The target was 6,7-dimethyl-8-ribityllumazine synthase, from bacteria.

Target sequence: MKPSEAKIGIVVARFNEVITSRLASGARNLLLRRGVKAENIIEIEVSGSFETPLAAQLLIDQKKVHGIVALGAVIKGATDHYNYVCSATSSGLMNVQLSRSVPVCFGILTCDTMEQAIDRAGGKAGNKGADVADTVLEMIMLKSSLLGNSFL

Starting binder: SDDDEADLSPEQRELVDLFLAIQFGGADGGASIEDNIRDNRRASELMDKFSEEEFEKVEVVLKRKQQ

Predicted structure:
Amino acid sequence: MKPSEAKIGIVVARFNEVITSRLASGARNLLLRRGVKAENIIEIEVSGSFETPLAAQLLIDQKKVHGIVALGAVIKGATDHYNYVCSATSSGLMNVQLSRSVPVCFGILTCDTMEQAIDRAGGKAGNKGADVADTVLEMIMLKSSLLGNSFL
Amino acid sequence: SDDDEADLSPEQRELVDLFLAIQFGGADGGASIEDNIRDNRRASELMDKFSEEEFEKVEVVLKRKQQ
């Protein structure tokens, strides 16, 4: 499968949108640069990181996307349940990926401070959203390659 | 240094305060989802105005206050 044929769902958590909007921009810009068509990018917004697994599942089941970029930011001290949200979100996204056999790439920042999150959302440490968008394309192409070897 | 705040513009000081509110306002601090949305939107506006150098001064102060 070529990038121009790939259909990508981007799920963006609204909570901490100063971070997550920058992750989403990085992801979208990377996909376009790689040749993904704009009409093949479905971007949706959810309230927080905890809601990203269900949204990912719905995009796969209802919109038949070939891959998911899940984007959010969970900052220690910004919620009462930092560890719970991080664990539940990562487990939920993994379950969607394995149960649907569709790449679901984890772009939820889990940081101790706002500064650390900003640094990884287009700051000094790059853009995590762009990195996971690149990973989802690699996984889509890997899956396509493995399925294409079934003639023997 | 302790004098790093004296070098900040009013808007840079506002951004420091917004980031602290976003990080700490939700835990028994009484911050609502609406407060988070409002503060994030204002913080994003300020970040879009700042040069890299201007934002670095904010980061220095923010890092010190979070220790």
């Amino acid at each position: 499968m070529k990038p121009s044929e790939a259909k990508i769902g981007i799920v963006v958590a609204r909570f901490n949108e100063v971070i997550t909007s920058r992750l989403a921009s990085g992801a979208r810009n990377l996909l376009l640069r790689r040749g993904v068509k704009a009409e093949n990018i479905i971007e949706i917004e959810v309230s927080g990181s905890f809601e990203t697994p269900l949204a990912a599942q719905l995009l796969i089941d209802q919109k038949k996307v070939h891959g998911i970029v899940a984007l959010g930011a969970v900052i220690k001290g910004a919620t009462d349940h930092y560890n719970y949200v991080c664990s539940a979100t990562s487990s939920g996204l993994m379950n969607v990926q394995l149960s649907r056999s569709v790449p679901v790439c984890f772009g939820i920042l889990t940081c101790d401070t706002m500064e650390q999150a900003i640094d990884r959302a287009g700051g000094k440490a790059g853009n995590k959203g762009a990195d996971v968008a690149d990973t989802v394309l690699e996984m889509i192409m890997l899956k396509s390659s493995l399925l294409g070897n079934s003639f023997l | 240094s302790d004098d790093d705040e004296a070098d900040l513009s009013p808007e840079q000081r506002e951004l420091v305060d917004l980031f602290l509110a976003i990080q700490f306002g939700g835990a028994d601090g009484g911050a609502s989802i609406e407060d988070n949305i409002r503060d994030n939107r204002r913080a994003s506006e300020l970040m879009d105005k700042f040069s890299e150098e201007e934002f670095e001064k904010v980061e220095v102060v923010l890092k010190r206050k979070q220790q």

Every structure and binding effect here was predicted by computer, not measured.

## Mutant 1: M47Q

With M47Q, the binder was predicted to hold far more loosely than the starting design, our first template. The methionine, on helix 3, had rested against target R22, and the mutant found no reliable placement. Perhaps a polar amide was a poor substitute for that greasy contact.

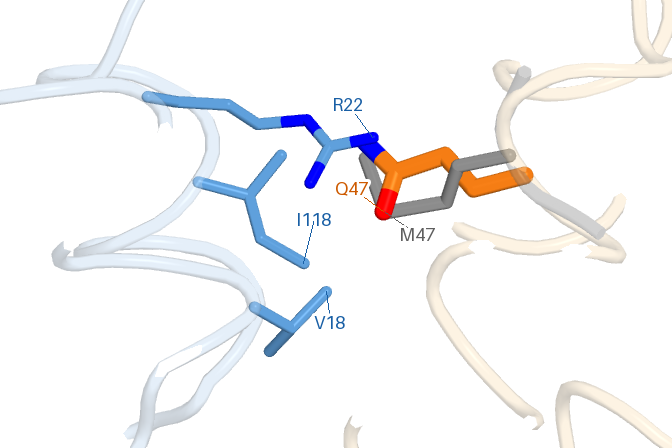
M47Q laid onto the template's pose near target V18, R22 and I118, with the old side chain gray, the new one orange and target residues blue. Here and below, any dashes link polar atoms that lie close in one sampled model; the discussion ignores those that don't recur across predictions.

## Mutant 2: A27K and K63A

A27K and K63A were evaluated together, and the computed call was neutral. Loop position 27 made no lasting target contact either way. On helix 4, alanine only grazed target E115, where lysine had packed, so that packing seemed dispensable. Neither swap was kept.

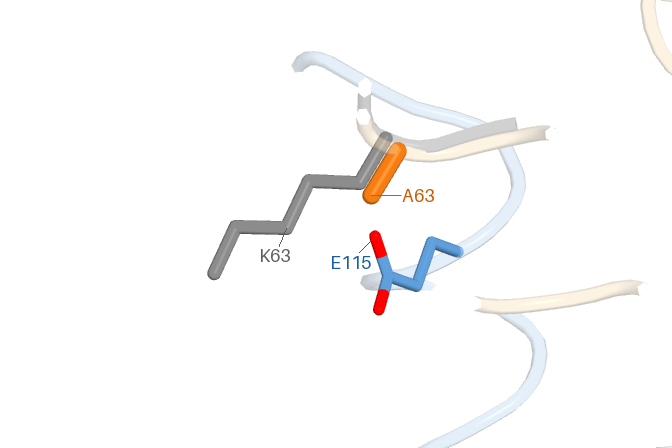
K63A beside target E115.

## Mutant 3: G26N and N36F

Given G26N and N36F, the complex was expected to form far less readily. The loop glycine had no stable partner, but binder N36, on helix 3, had leaned on target F15 and hydrogen-bonded to the backbone of target N16. Losing that bond was a plausible cause, though no dependable structure emerged.

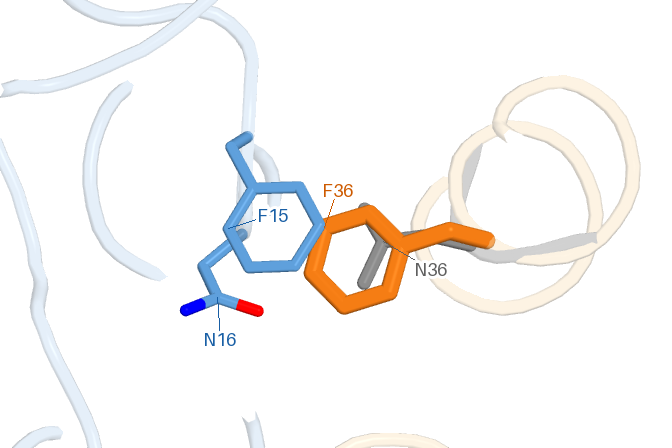
N36F laid onto the template's pose, near target F15 and N16.

## Mutant 4: M47E and E56Y

The mutant with M47E and E56Y was a far weaker predicted binder. It could not be placed with confidence. Binder E56 had only brushed target K124, so suspicion fell on removing the methionine from target R22.

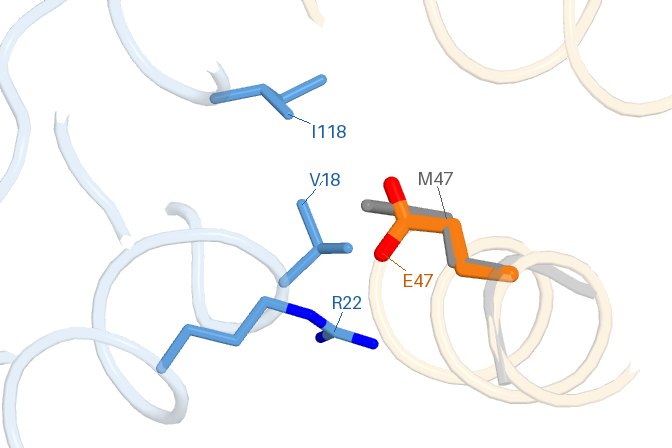
M47E overlaid on the template's pose, with target V18, R22 and I118.

## Mutant 5: F24H and N36T

From what the model said, F24H with N36T likely diminished binding. Binder F24 had scarcely reached target G77. Threonine may have been too short to reproduce asparagine's bond to target N16, but the pose was uncertain, and either swap could have contributed.

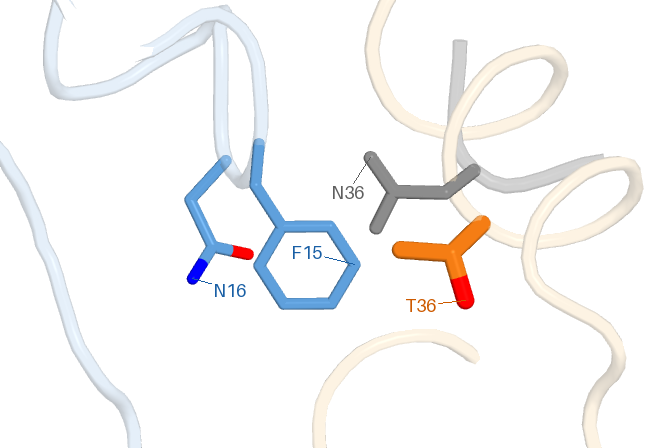
N36T with target F15 and N16.

## Mutant 6: N36F

Computed against the template, N36F alone was strongly negative for binding. No trustworthy pose remained. So this swap needed no help from G26N to do harm, suggesting that this template relied on the bond to target N16.

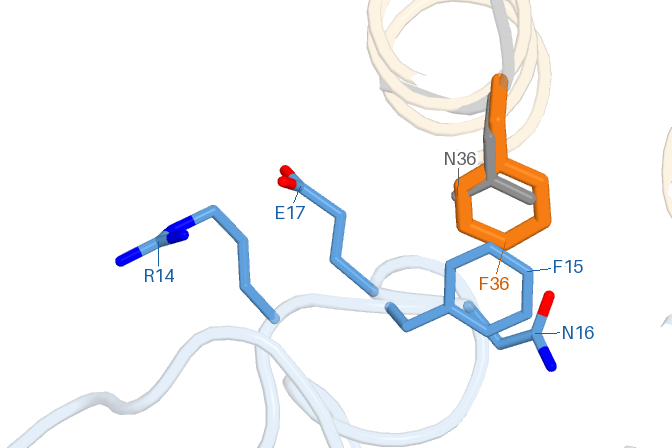
N36F superimposed on the template's pose, among target R14, F15, N16 and E17.

## Mutant 7: N36G

N36G left the binder likely looser than the template, by prediction. Its placement was unresolved, but glycine had no side chain to offer target F15 or N16, which again pointed to asparagine's lost contacts.

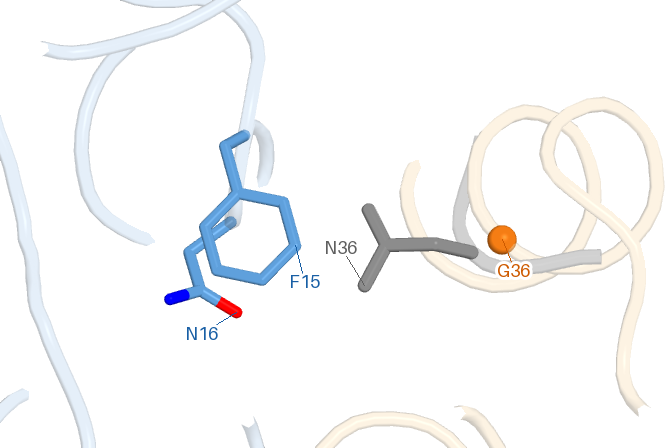
N36G near target F15 and N16.

## Mutant 8: D48Y

When D48Y was evaluated, the modelled call was highly unfavorable. The aspartate, on helix 3, had formed a salt bridge with target R22. Uncharged tyrosine could not replace that, which probably explained why no convincing complex appeared.

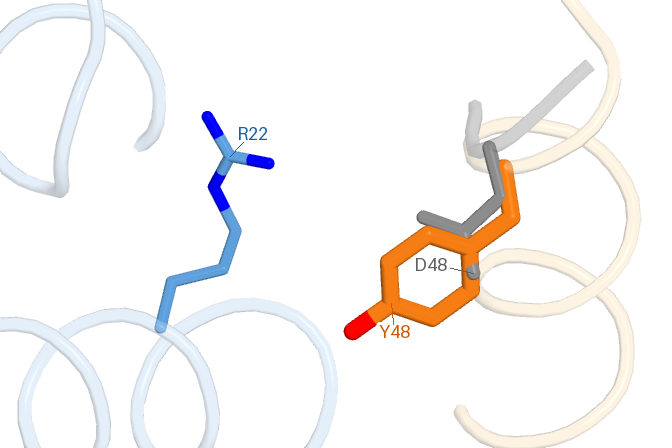
D48Y beside target R22.

## Mutant 9: A31M and E59R

With A31M and E59R, the complex was predicted to form more readily. Loop position 31 had no consistent contact before or after. But consider binder E59, on helix 4: an acid beside the target's acidic E115 and D119. Arginine instead made a salt bridge with E115 and packed against both it and target K124, despite the lysine's like charge.

Elsewhere, binder Q66 gained a hydrogen bond to the backbone of target E115, while binder Q23 traded bonds to the backbone of target K76 and D112 for packing on target M114. Charge reversal seemed the likeliest explanation, though it was never tested alone. Both swaps entered the template.

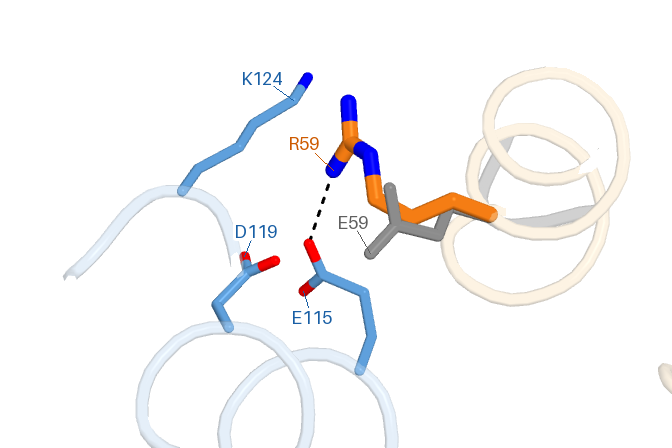
E59R among target E115, D119 and K124.

## Mutant 10: I22K and R41Y

As a variant of this new template, I22K with R41Y was modelled as a much weaker binder. It had no clear pose. Binder I22, on helix 2, had nestled against target M114, whereas binder R41 only skimmed target E17. Putting a charge into a hydrophobic contact was the more obvious suspect.

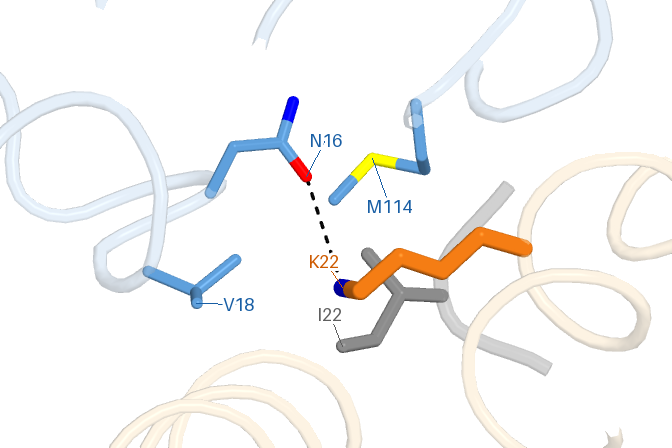
I22K near target N16, V18 and M114.

## Mutant 11: F55V and E56Q

According to the model, F55V with E56Q likely had little effect on binding. Helix 4 lost the ring's contact with target I118 and the acid's salt bridge to target K124. However, binder R59 now settled against target I118 and D119, perhaps compensating. The template stayed unchanged.

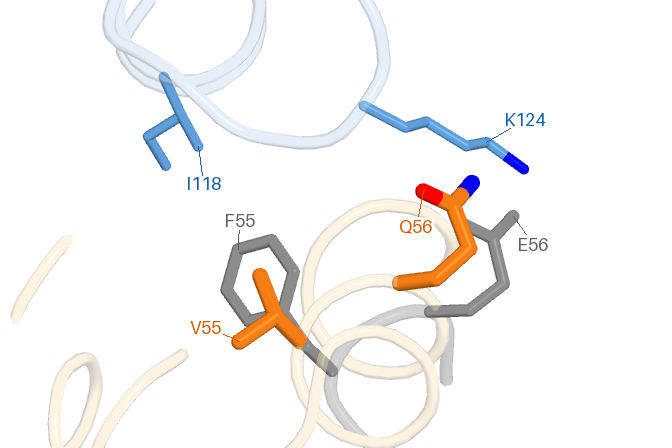
F55V and E56Q with target I118 and K124.

## Mutant 12: N36I and N40S

The computed outcome for N36I with N40S was sharply negative. Binder N40 had sat against target N16, E17 and V18, hydrogen-bonding to the backbone of E17 and V18. Shortening it while removing binder N36's bond probably unmoored helix 3, though there was no reliable structure to inspect.

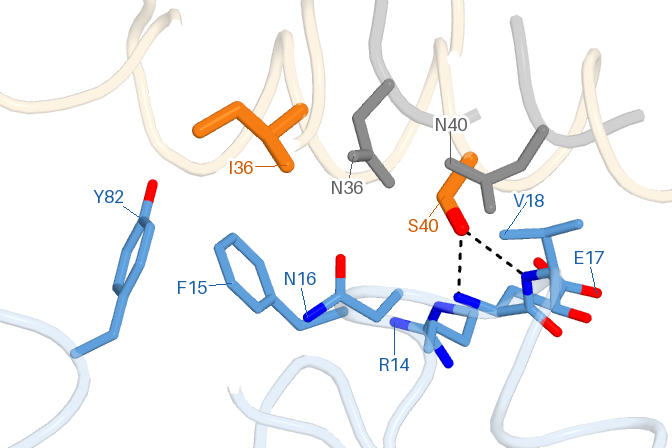
N36I and N40S among target R14, F15, N16, E17, V18 and Y82.

## Mutant 13: D35E and N36F

D35E with N36F gave a binder expected to be far looser than the template. Binder D35 had made no persistent contact, and the mutant's position was uncertain. Presumably this template also depended on asparagine's bond to target N16.

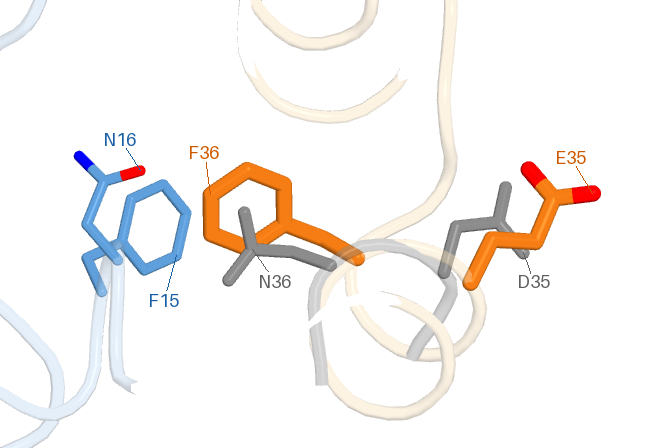
D35E and N36F near target F15 and N16.

## Mutant 14: I37R and Q66L

For I37R with Q66L, the predicted call was favorable. On helix 3, isoleucine had hardly met target R14. Arginine lay against it, like charge notwithstanding, and formed a salt bridge with target E17. On helix 4, leucine kept glutamine's contact with target T113 but gave up its bonds to the backbone of target M114 and E115. Binder Q23 also recovered its bond to target D112. The new bridge may have helped, but neither swap was isolated. Both joined the template.

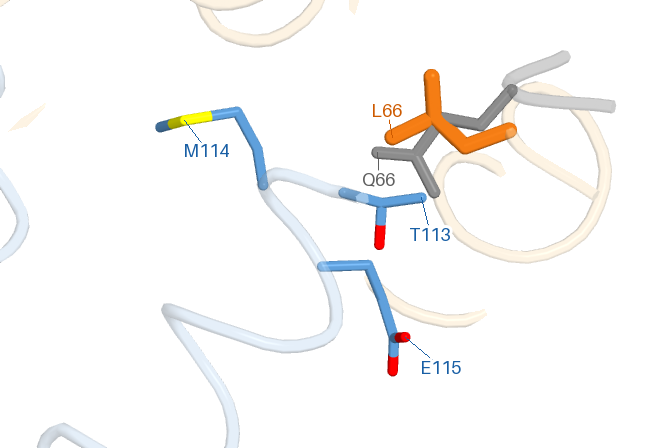
Q66L beside target T113, M114 and E115.

## Mutant 15: M47E

With M47E alone, the modelled complex formed far less readily. And yet the glutamate did make a salt bridge with target R22. Binder N36 even gained hydrogen bonds to target N16. Meanwhile, binder S44 lost its hydrogen bonds to target R22, and binder Q23 came off target I75. Apparently, pairing charges could not replace methionine's nonpolar packing, and the swap was dropped.

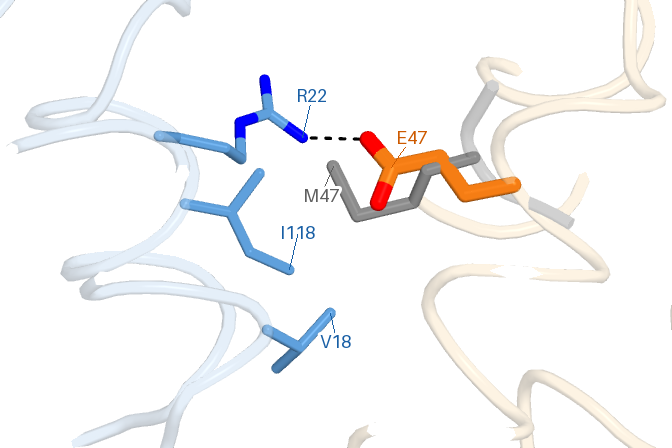
M47E with target V18, R22 and I118.

## Mutant 16: N36F

As a variant of the current template, N36F was a stronger predicted binder. Why the reversal? In this template, binder N36 lacked its bond to target N16 and only grazed target F15, so there was probably little left to lose. Phenylalanine packed against both residues, and binder D28, in a loop, gained contact with target T79. The swap was kept.

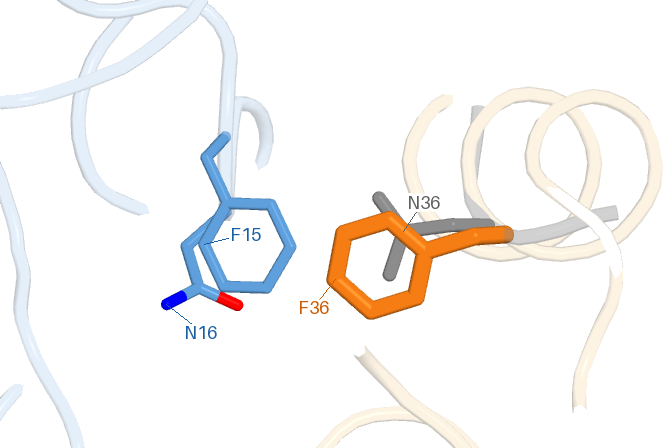
N36F beside target F15 and N16.

## What the predictions favored

The best design carried A31M, N36F, I37R, E59R and Q66L, with a confidently modelled interface and far better predicted binding than the start.

Final binder: SDDDEADLSPEQRELVDLFLAIQFGGADGGMSIEDFRRDNRRASELMDKFSEEEFEKVRVVLKRKLQ

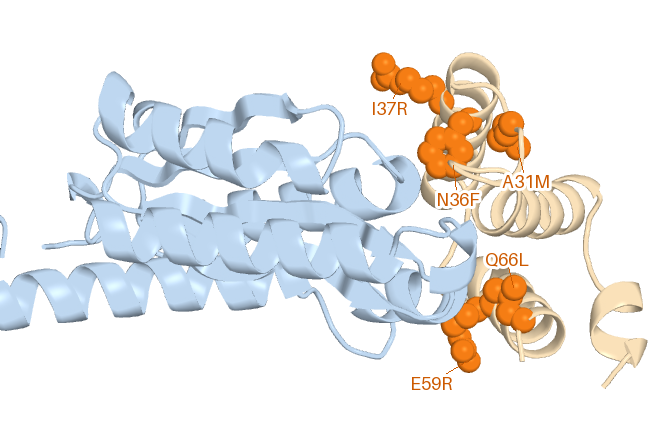
The whole final complex, with the target pale blue, the binder pale orange and side chains changed from the start as orange spheres.

So what did this target want? On binder helix 2, the favored design held hydrophobic F19 and I22 against the target's V18, M114 and I118 patch, with binder Q23 bonding to backbone nearby. On helix 3, the predictions favored an amide at 40 for the backbone of target E17 and V18, and methionine at 47 plus an acid at 48 for target R22. They also favored arginines at 37 and 59, facing target E17 and the E115 and D119 pair respectively, though each arrived with another swap. Binder positions 55, 56 and 63 looked more forgiving.

The predictions argued against glutamine or glutamate at 47, against losing the acid at 48 and, less certainly, against lysine at 22 or serine at 40. At position 36, they favored asparagine while it bonded to the target's backbone, and an aromatic ring only after I37R and Q66L had arrived and that bond had gone.